The nanobody covered a patch of β-strands on bacterial peptide deformylase, where exposed hydrophobic side chains were bordered by charged and polar ones.

Target sequence: MALLKITLCGEPVLRQRAKAVHKVTREVRKLAADMLETMRDSRGIGLAAPQVGVLKRLFVAEVPEHPAMLFIDPEIVFMGSETSAYKEGCLSIPGFEGEVVRPERIIVQALDEKGERFQLEASGLLSRCIQHEIDHLDGILFPDRMGEAGKALIREFLAGRRKVG

Starting nanobody: EVQLQASGGGFVQPGGSLRLSCAASGADFEDSNSGWFRQAPGKEREFVSAIRGRSGSTHYYADSVKGRFTISRDNSKNTVYLQMNSLRAEDTATYYCAWLEKGTRGYREQYWGQGTQVTVSS

All structures and binding effects here were computed rather than measured, and may be mistaken. Numbering is sequential along each chain, with no antibody scheme.

At the centre of the patch lay the target's F78, against which the binder set F37, A50, A98 and Q110. Next to it, binder N33 and L100 rested on target V77, while binder N33 and R52 made polar contacts with target E75. The framework's F47 and Y60 covered target I107 and Q119, respectively.

The first variant combined S32→A in CDR1 with R108→Y in CDR3, and predicted binding was improved. Position 32 made no lasting target contact in either form. R108 had only grazed the target's E75, I76 and M79, whereas the tyrosine settled against I76 and M79. An aromatic ring suits such hydrophobic neighbours, which may explain the gain, although neither substitution was tested alone. Both were carried forward.

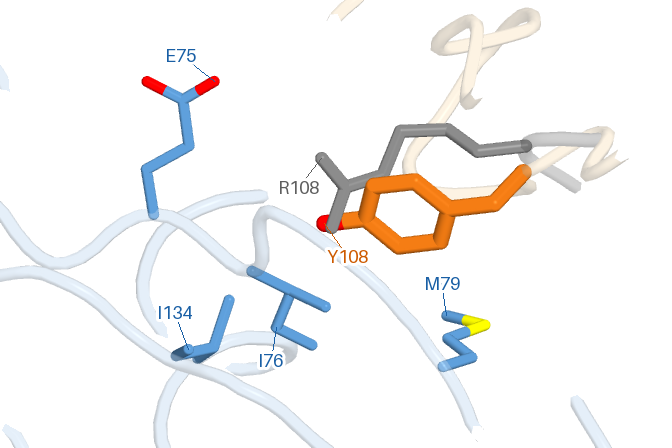
Binder R108→Y beside target E75, I76, M79 and I134, with the old side chain in gray, the new one in orange and target residues in blue. Here and below, any dashes link polar atoms that lie close in one sampled model; only those that persist from model to model count as bonds in the text.

With A98→I and Y108→I, predicted binding was much weaker than for the best design so far. A98 had lain against target F78, and Y108 against target I76 and M79, but the variant could not be placed reliably. Isoleucine may have crowded the first site or covered the second less well than a ring.

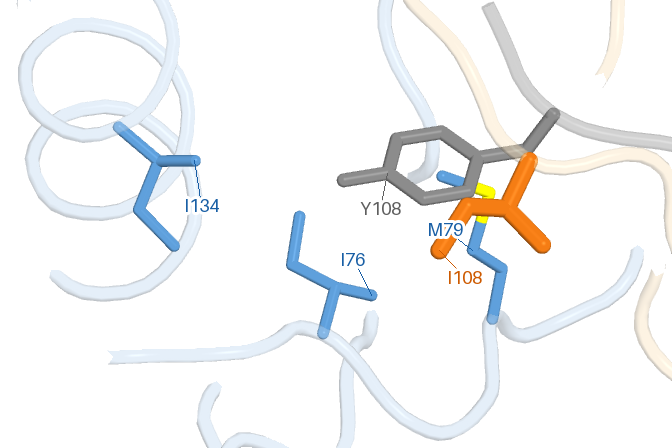
Y108→I near target I76, M79 and I134, with the variant superimposed on the earlier design's pose.

Introducing N33→Y and G35→F into CDR1 sharply reduced predicted binding. N33 had hydrogen-bonded to target E75, and G35 had sat just within reach of target F78. No dependable binding mode emerged, perhaps because there was too little room for two added rings.

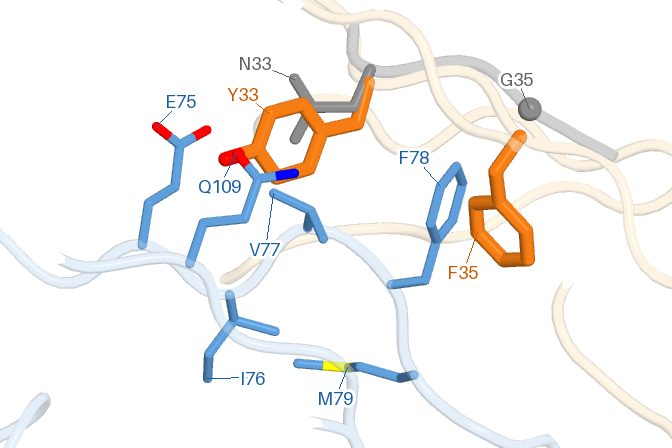
N33→Y and G35→F overlaid on the earlier pose, with target E75 through M79 and Q109.

A variant carrying S57→G and T58→Y in CDR2 was expected to be a stronger binder. Position 57 had no persistent partner before or after. T58 had skimmed the target's Q109 and R117, but the longer tyrosine lay against R117 and hydrogen-bonded to it. Tyrosine suits arginine, offering both a flat face and a hydroxyl, though the glycine may also have helped by letting the loop adjust. Binder Y60 and L100 also picked up packing with target F118 and V77, respectively. This became the best design so far.

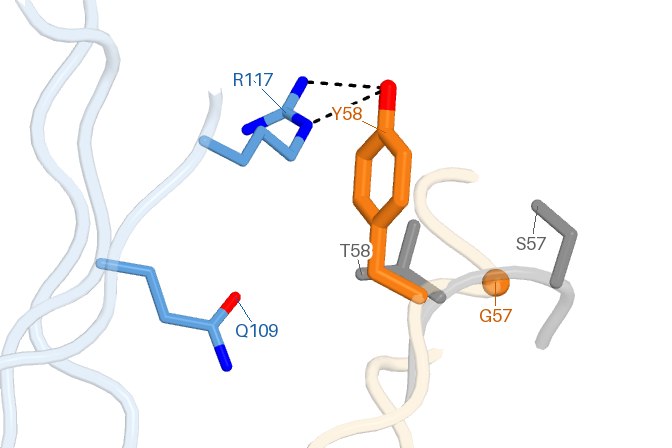
S57→G and T58→Y with target Q109 and R117.

Pairing R52→G with the reversion Y58→T gave weaker predicted binding. R52 had formed a salt bridge with target E75, hydrogen-bonded to target Q109 and leaned on target V77. Glycine did none of this, and threonine gave up the hold on target R117. Removing the positive charge of R52 from beside that arginine apparently did not make up for the combined losses.

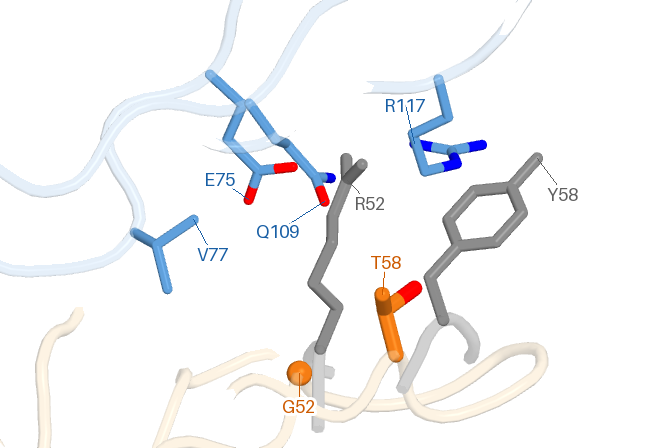
R52→G and Y58→T facing target E75, V77, Q109 and R117.

Predicted binding was greatly reduced by R52→T together with K102→I. Threonine lost the salt bridge to target E75 and kept only a glancing contact with target Q109. K102 had been near the like charges of target R17 and R57; isoleucine relieved this but hardly reached target E75 and I76. Losing R52 was a plausible cost, yet the contacts did not clearly explain why this pair fared worse than the preceding one.

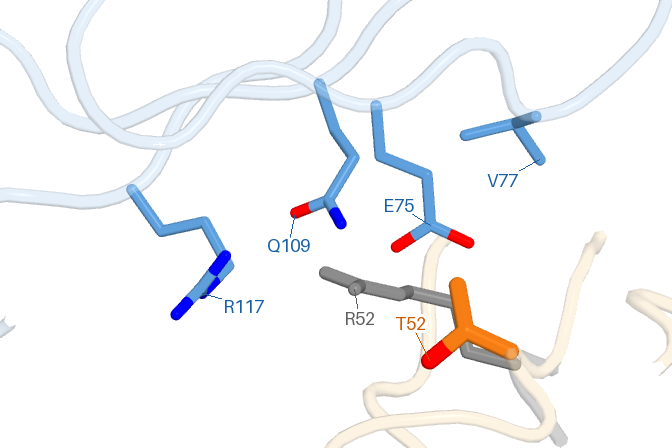
R52→T among target E75, V77, Q109 and R117.

The single CDR3 substitution T104→R improved predicted binding. Neither side chain engaged the target steadily. Elsewhere, binder L100 gained contact with target M79, while binder Y60 left target F118 and a salt bridge between binder E44 and target R105 disappeared. These shifts offered no clear explanation, but R104 was retained in the best design so far.

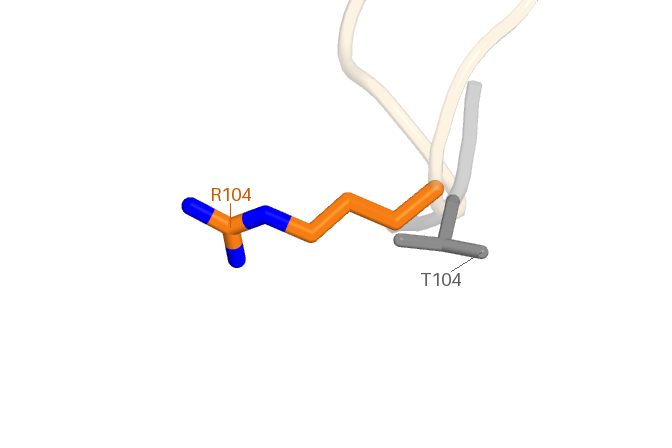
T104→R, with no target residue near enough to be drawn.

The variant with A98→P and L100→F was expected to be a far weaker binder. A98 had touched target F78, and L100 had spanned target V77, F78 and M79. The new complex was too uncertain to show what replaced those contacts. Proline could have disturbed the strand leading into CDR3, or the rigid phenyl ring could have fitted poorly where leucine had been.

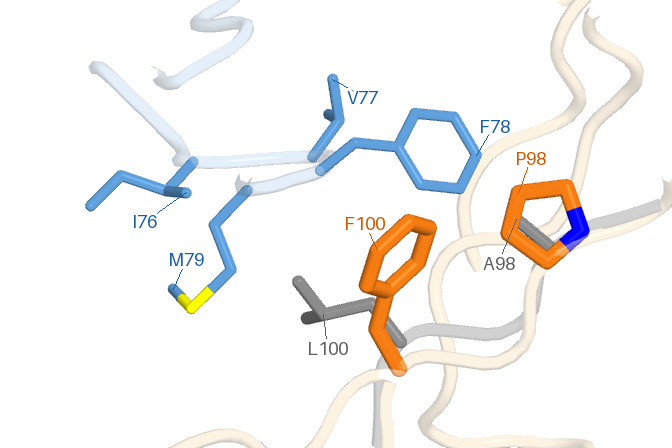
A98→P and L100→F placed on the earlier pose, beside target I76, V77, F78 and M79.

On its own, N33→V made predicted binding much weaker. The asparagine had both hydrogen-bonded to target E75 and rested on target V77, and with valine no convincing orientation was found. Valine is similar in size but branched and nonpolar, so the position seemed to depend on the amide's hydrogen bonding or its shape.

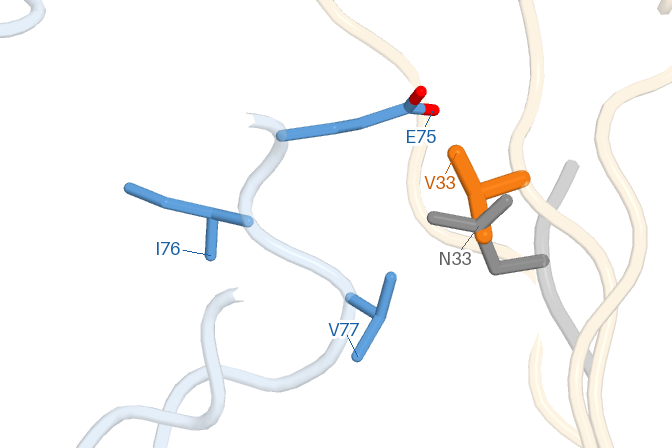
N33→V next to target E75, I76 and V77.

When R52→H was combined with L100→I, predicted binding was strongly reduced. Isoleucine preserved the leucine's contacts and added target I76. Histidine, shorter and mostly neutral, still touched target E75 but formed neither the salt bridge nor the hydrogen bond to target Q109. The hydrogen bonds from binder N33 to target E75 and from binder Y58 to target R117 also vanished. Damage to this polar network probably outweighed new CDR3 contacts with target D138 and D144, though the two substitutions could not be separated.

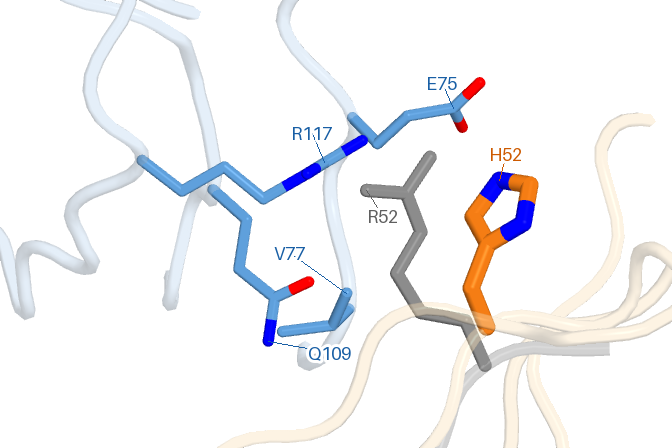
R52→H with target E75, V77, Q109 and R117.

G35→L with Y108→V produced a variant expected to be a much weaker binder. Its position on the target was unresolved. Leucine added bulk close to target F78, and valine was probably too short to cover target I76 and M79 as tyrosine had; either could have been responsible.

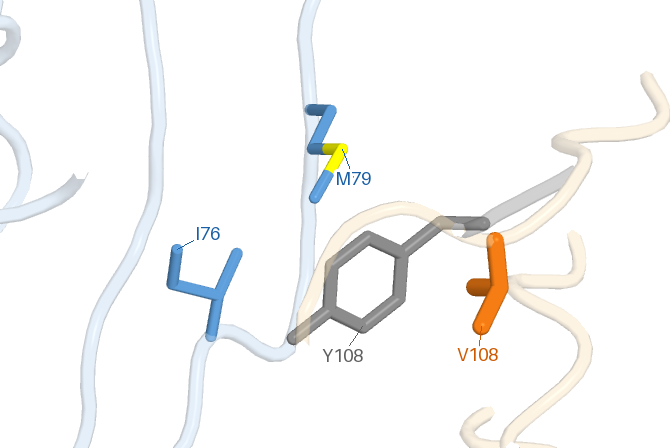
Y108→V opposite target I76 and M79.

Y58→R alone reduced predicted binding. The new arginine still lay against target R117, but it exchanged the tyrosine's hydrogen bond for a close approach of two positive charges. Binder L100 also lost contact with target M79. Reaching the target's arginine thus appeared insufficient without compatible chemistry.

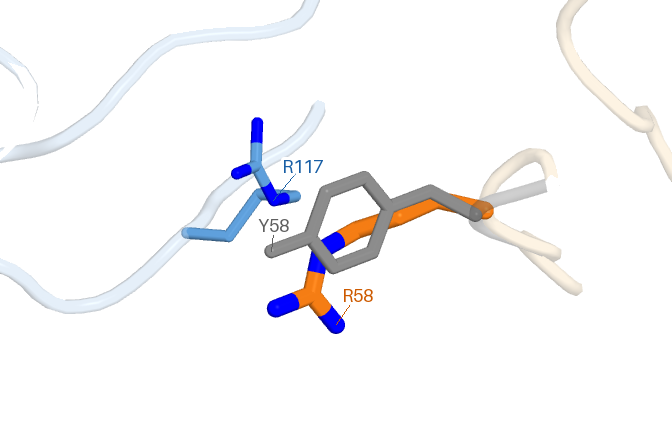
Y58→R alongside target R117.

Predicted binding was weaker after R105→W in the binder's CDR3. The arginine had rested on the acidic target residue D138 and hydrogen-bonded to its backbone, whereas tryptophan only brushed target I140 and R145. Binder K102 gained a salt bridge to target D138 but also approached the positive target R57, and this rearrangement seemingly failed to compensate.

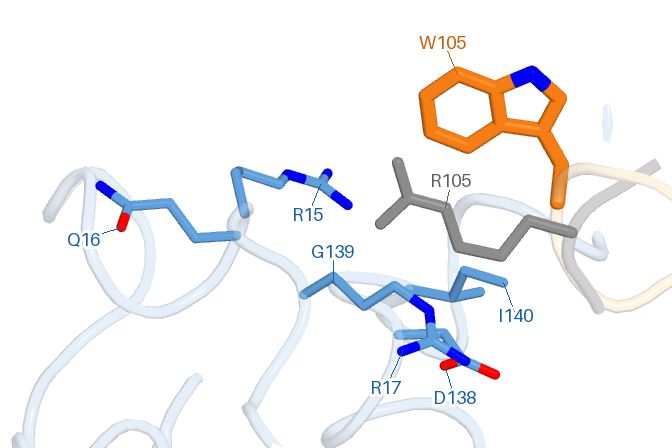
Binder R105→W near target R15, R17, D138, G139 and I140.

Together, N33→L and S34→V greatly reduced predicted binding. Leucine could not supply the asparagine's hydrogen bond to target E75, and S34 had made only marginal contact with target F78. There was no trustworthy complex to inspect, but the outcome matched the other replacements of N33.

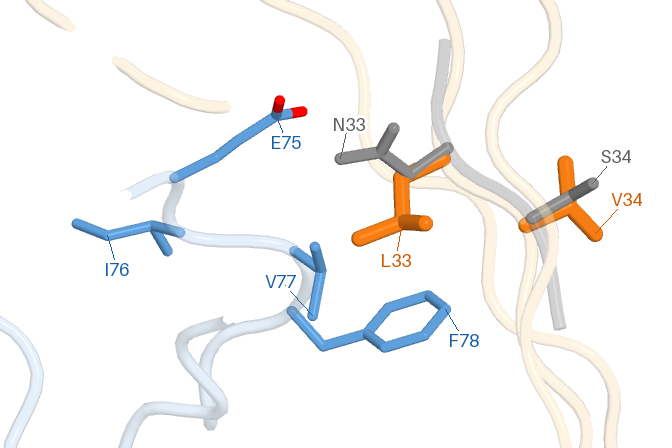
N33→L and S34→V superimposed on the earlier pose, with target E75 through F78.

With binder substitutions R105→E and Q110→E, predicted binding was far weaker. R105 had engaged target D138, while Q110 had lain over target F78 and M79 and hydrogen-bonded to the latter's backbone. The variant found no reliable placement. Plausibly, one glutamate was repelled by the aspartate, or the other put an unpaired charge on hydrophobic surface while losing the amide's ability to donate a hydrogen bond.

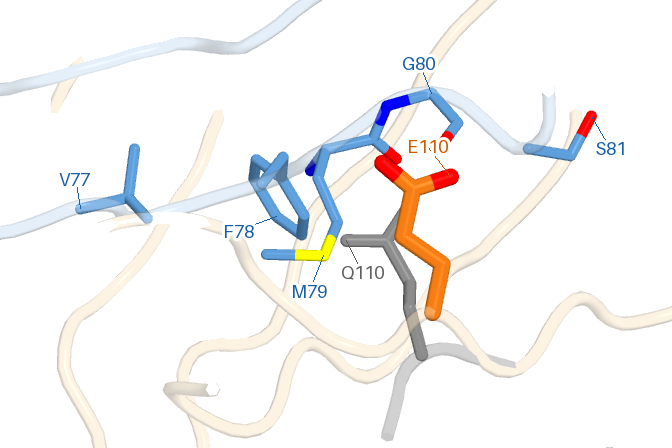
Q110→E overlaid on the earlier pose, along target V77 through S81.

The best design overall carried S32→A, S57→G, T58→Y, T104→R and R108→Y. It was expected to be a much stronger binder than the starting nanobody, and its interface was modelled with moderate confidence.

Final nanobody: EVQLQASGGGFVQPGGSLRLSCAASGADFEDANSGWFRQAPGKEREFVSAIRGRSGGYHYYADSVKGRFTISRDNSKNTVYLQMNSLRAEDTATYYCAWLEKGRRGYYEQYWGQGTQVTVSS

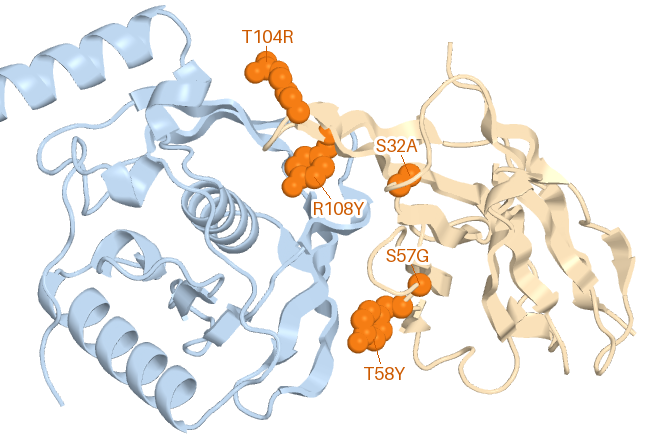
The whole final complex, with the target in pale blue, the binder in pale orange and side chains that differ from the start as orange spheres.

Taken together, the predictions favored a binder that covered the target's hydrophobic stretch from I76 to M79 closely. That meant aromatic rings at binder positions 37, 47 and 108, leucine at 100, a neutral amide at 110 and small residues at 35, 50 and 98. Around this core they favored specific polar partners: binder N33 and R52 for target E75, binder Y58 for target R117, and binder R105 for target D138. Arginine at binder position 104 was also preferred, for no evident structural reason.

The clearest things to avoid in the binder, each supported by a single substitution, were a hydrophobic replacement for N33, a positive charge at 58 and a bulky aromatic in place of R105. On the less direct evidence of paired substitutions, the predictions also disfavored enlarging 35 or 98, shortening R52, exchanging Y108 for a branched aliphatic residue, and making 105 and 110 acidic.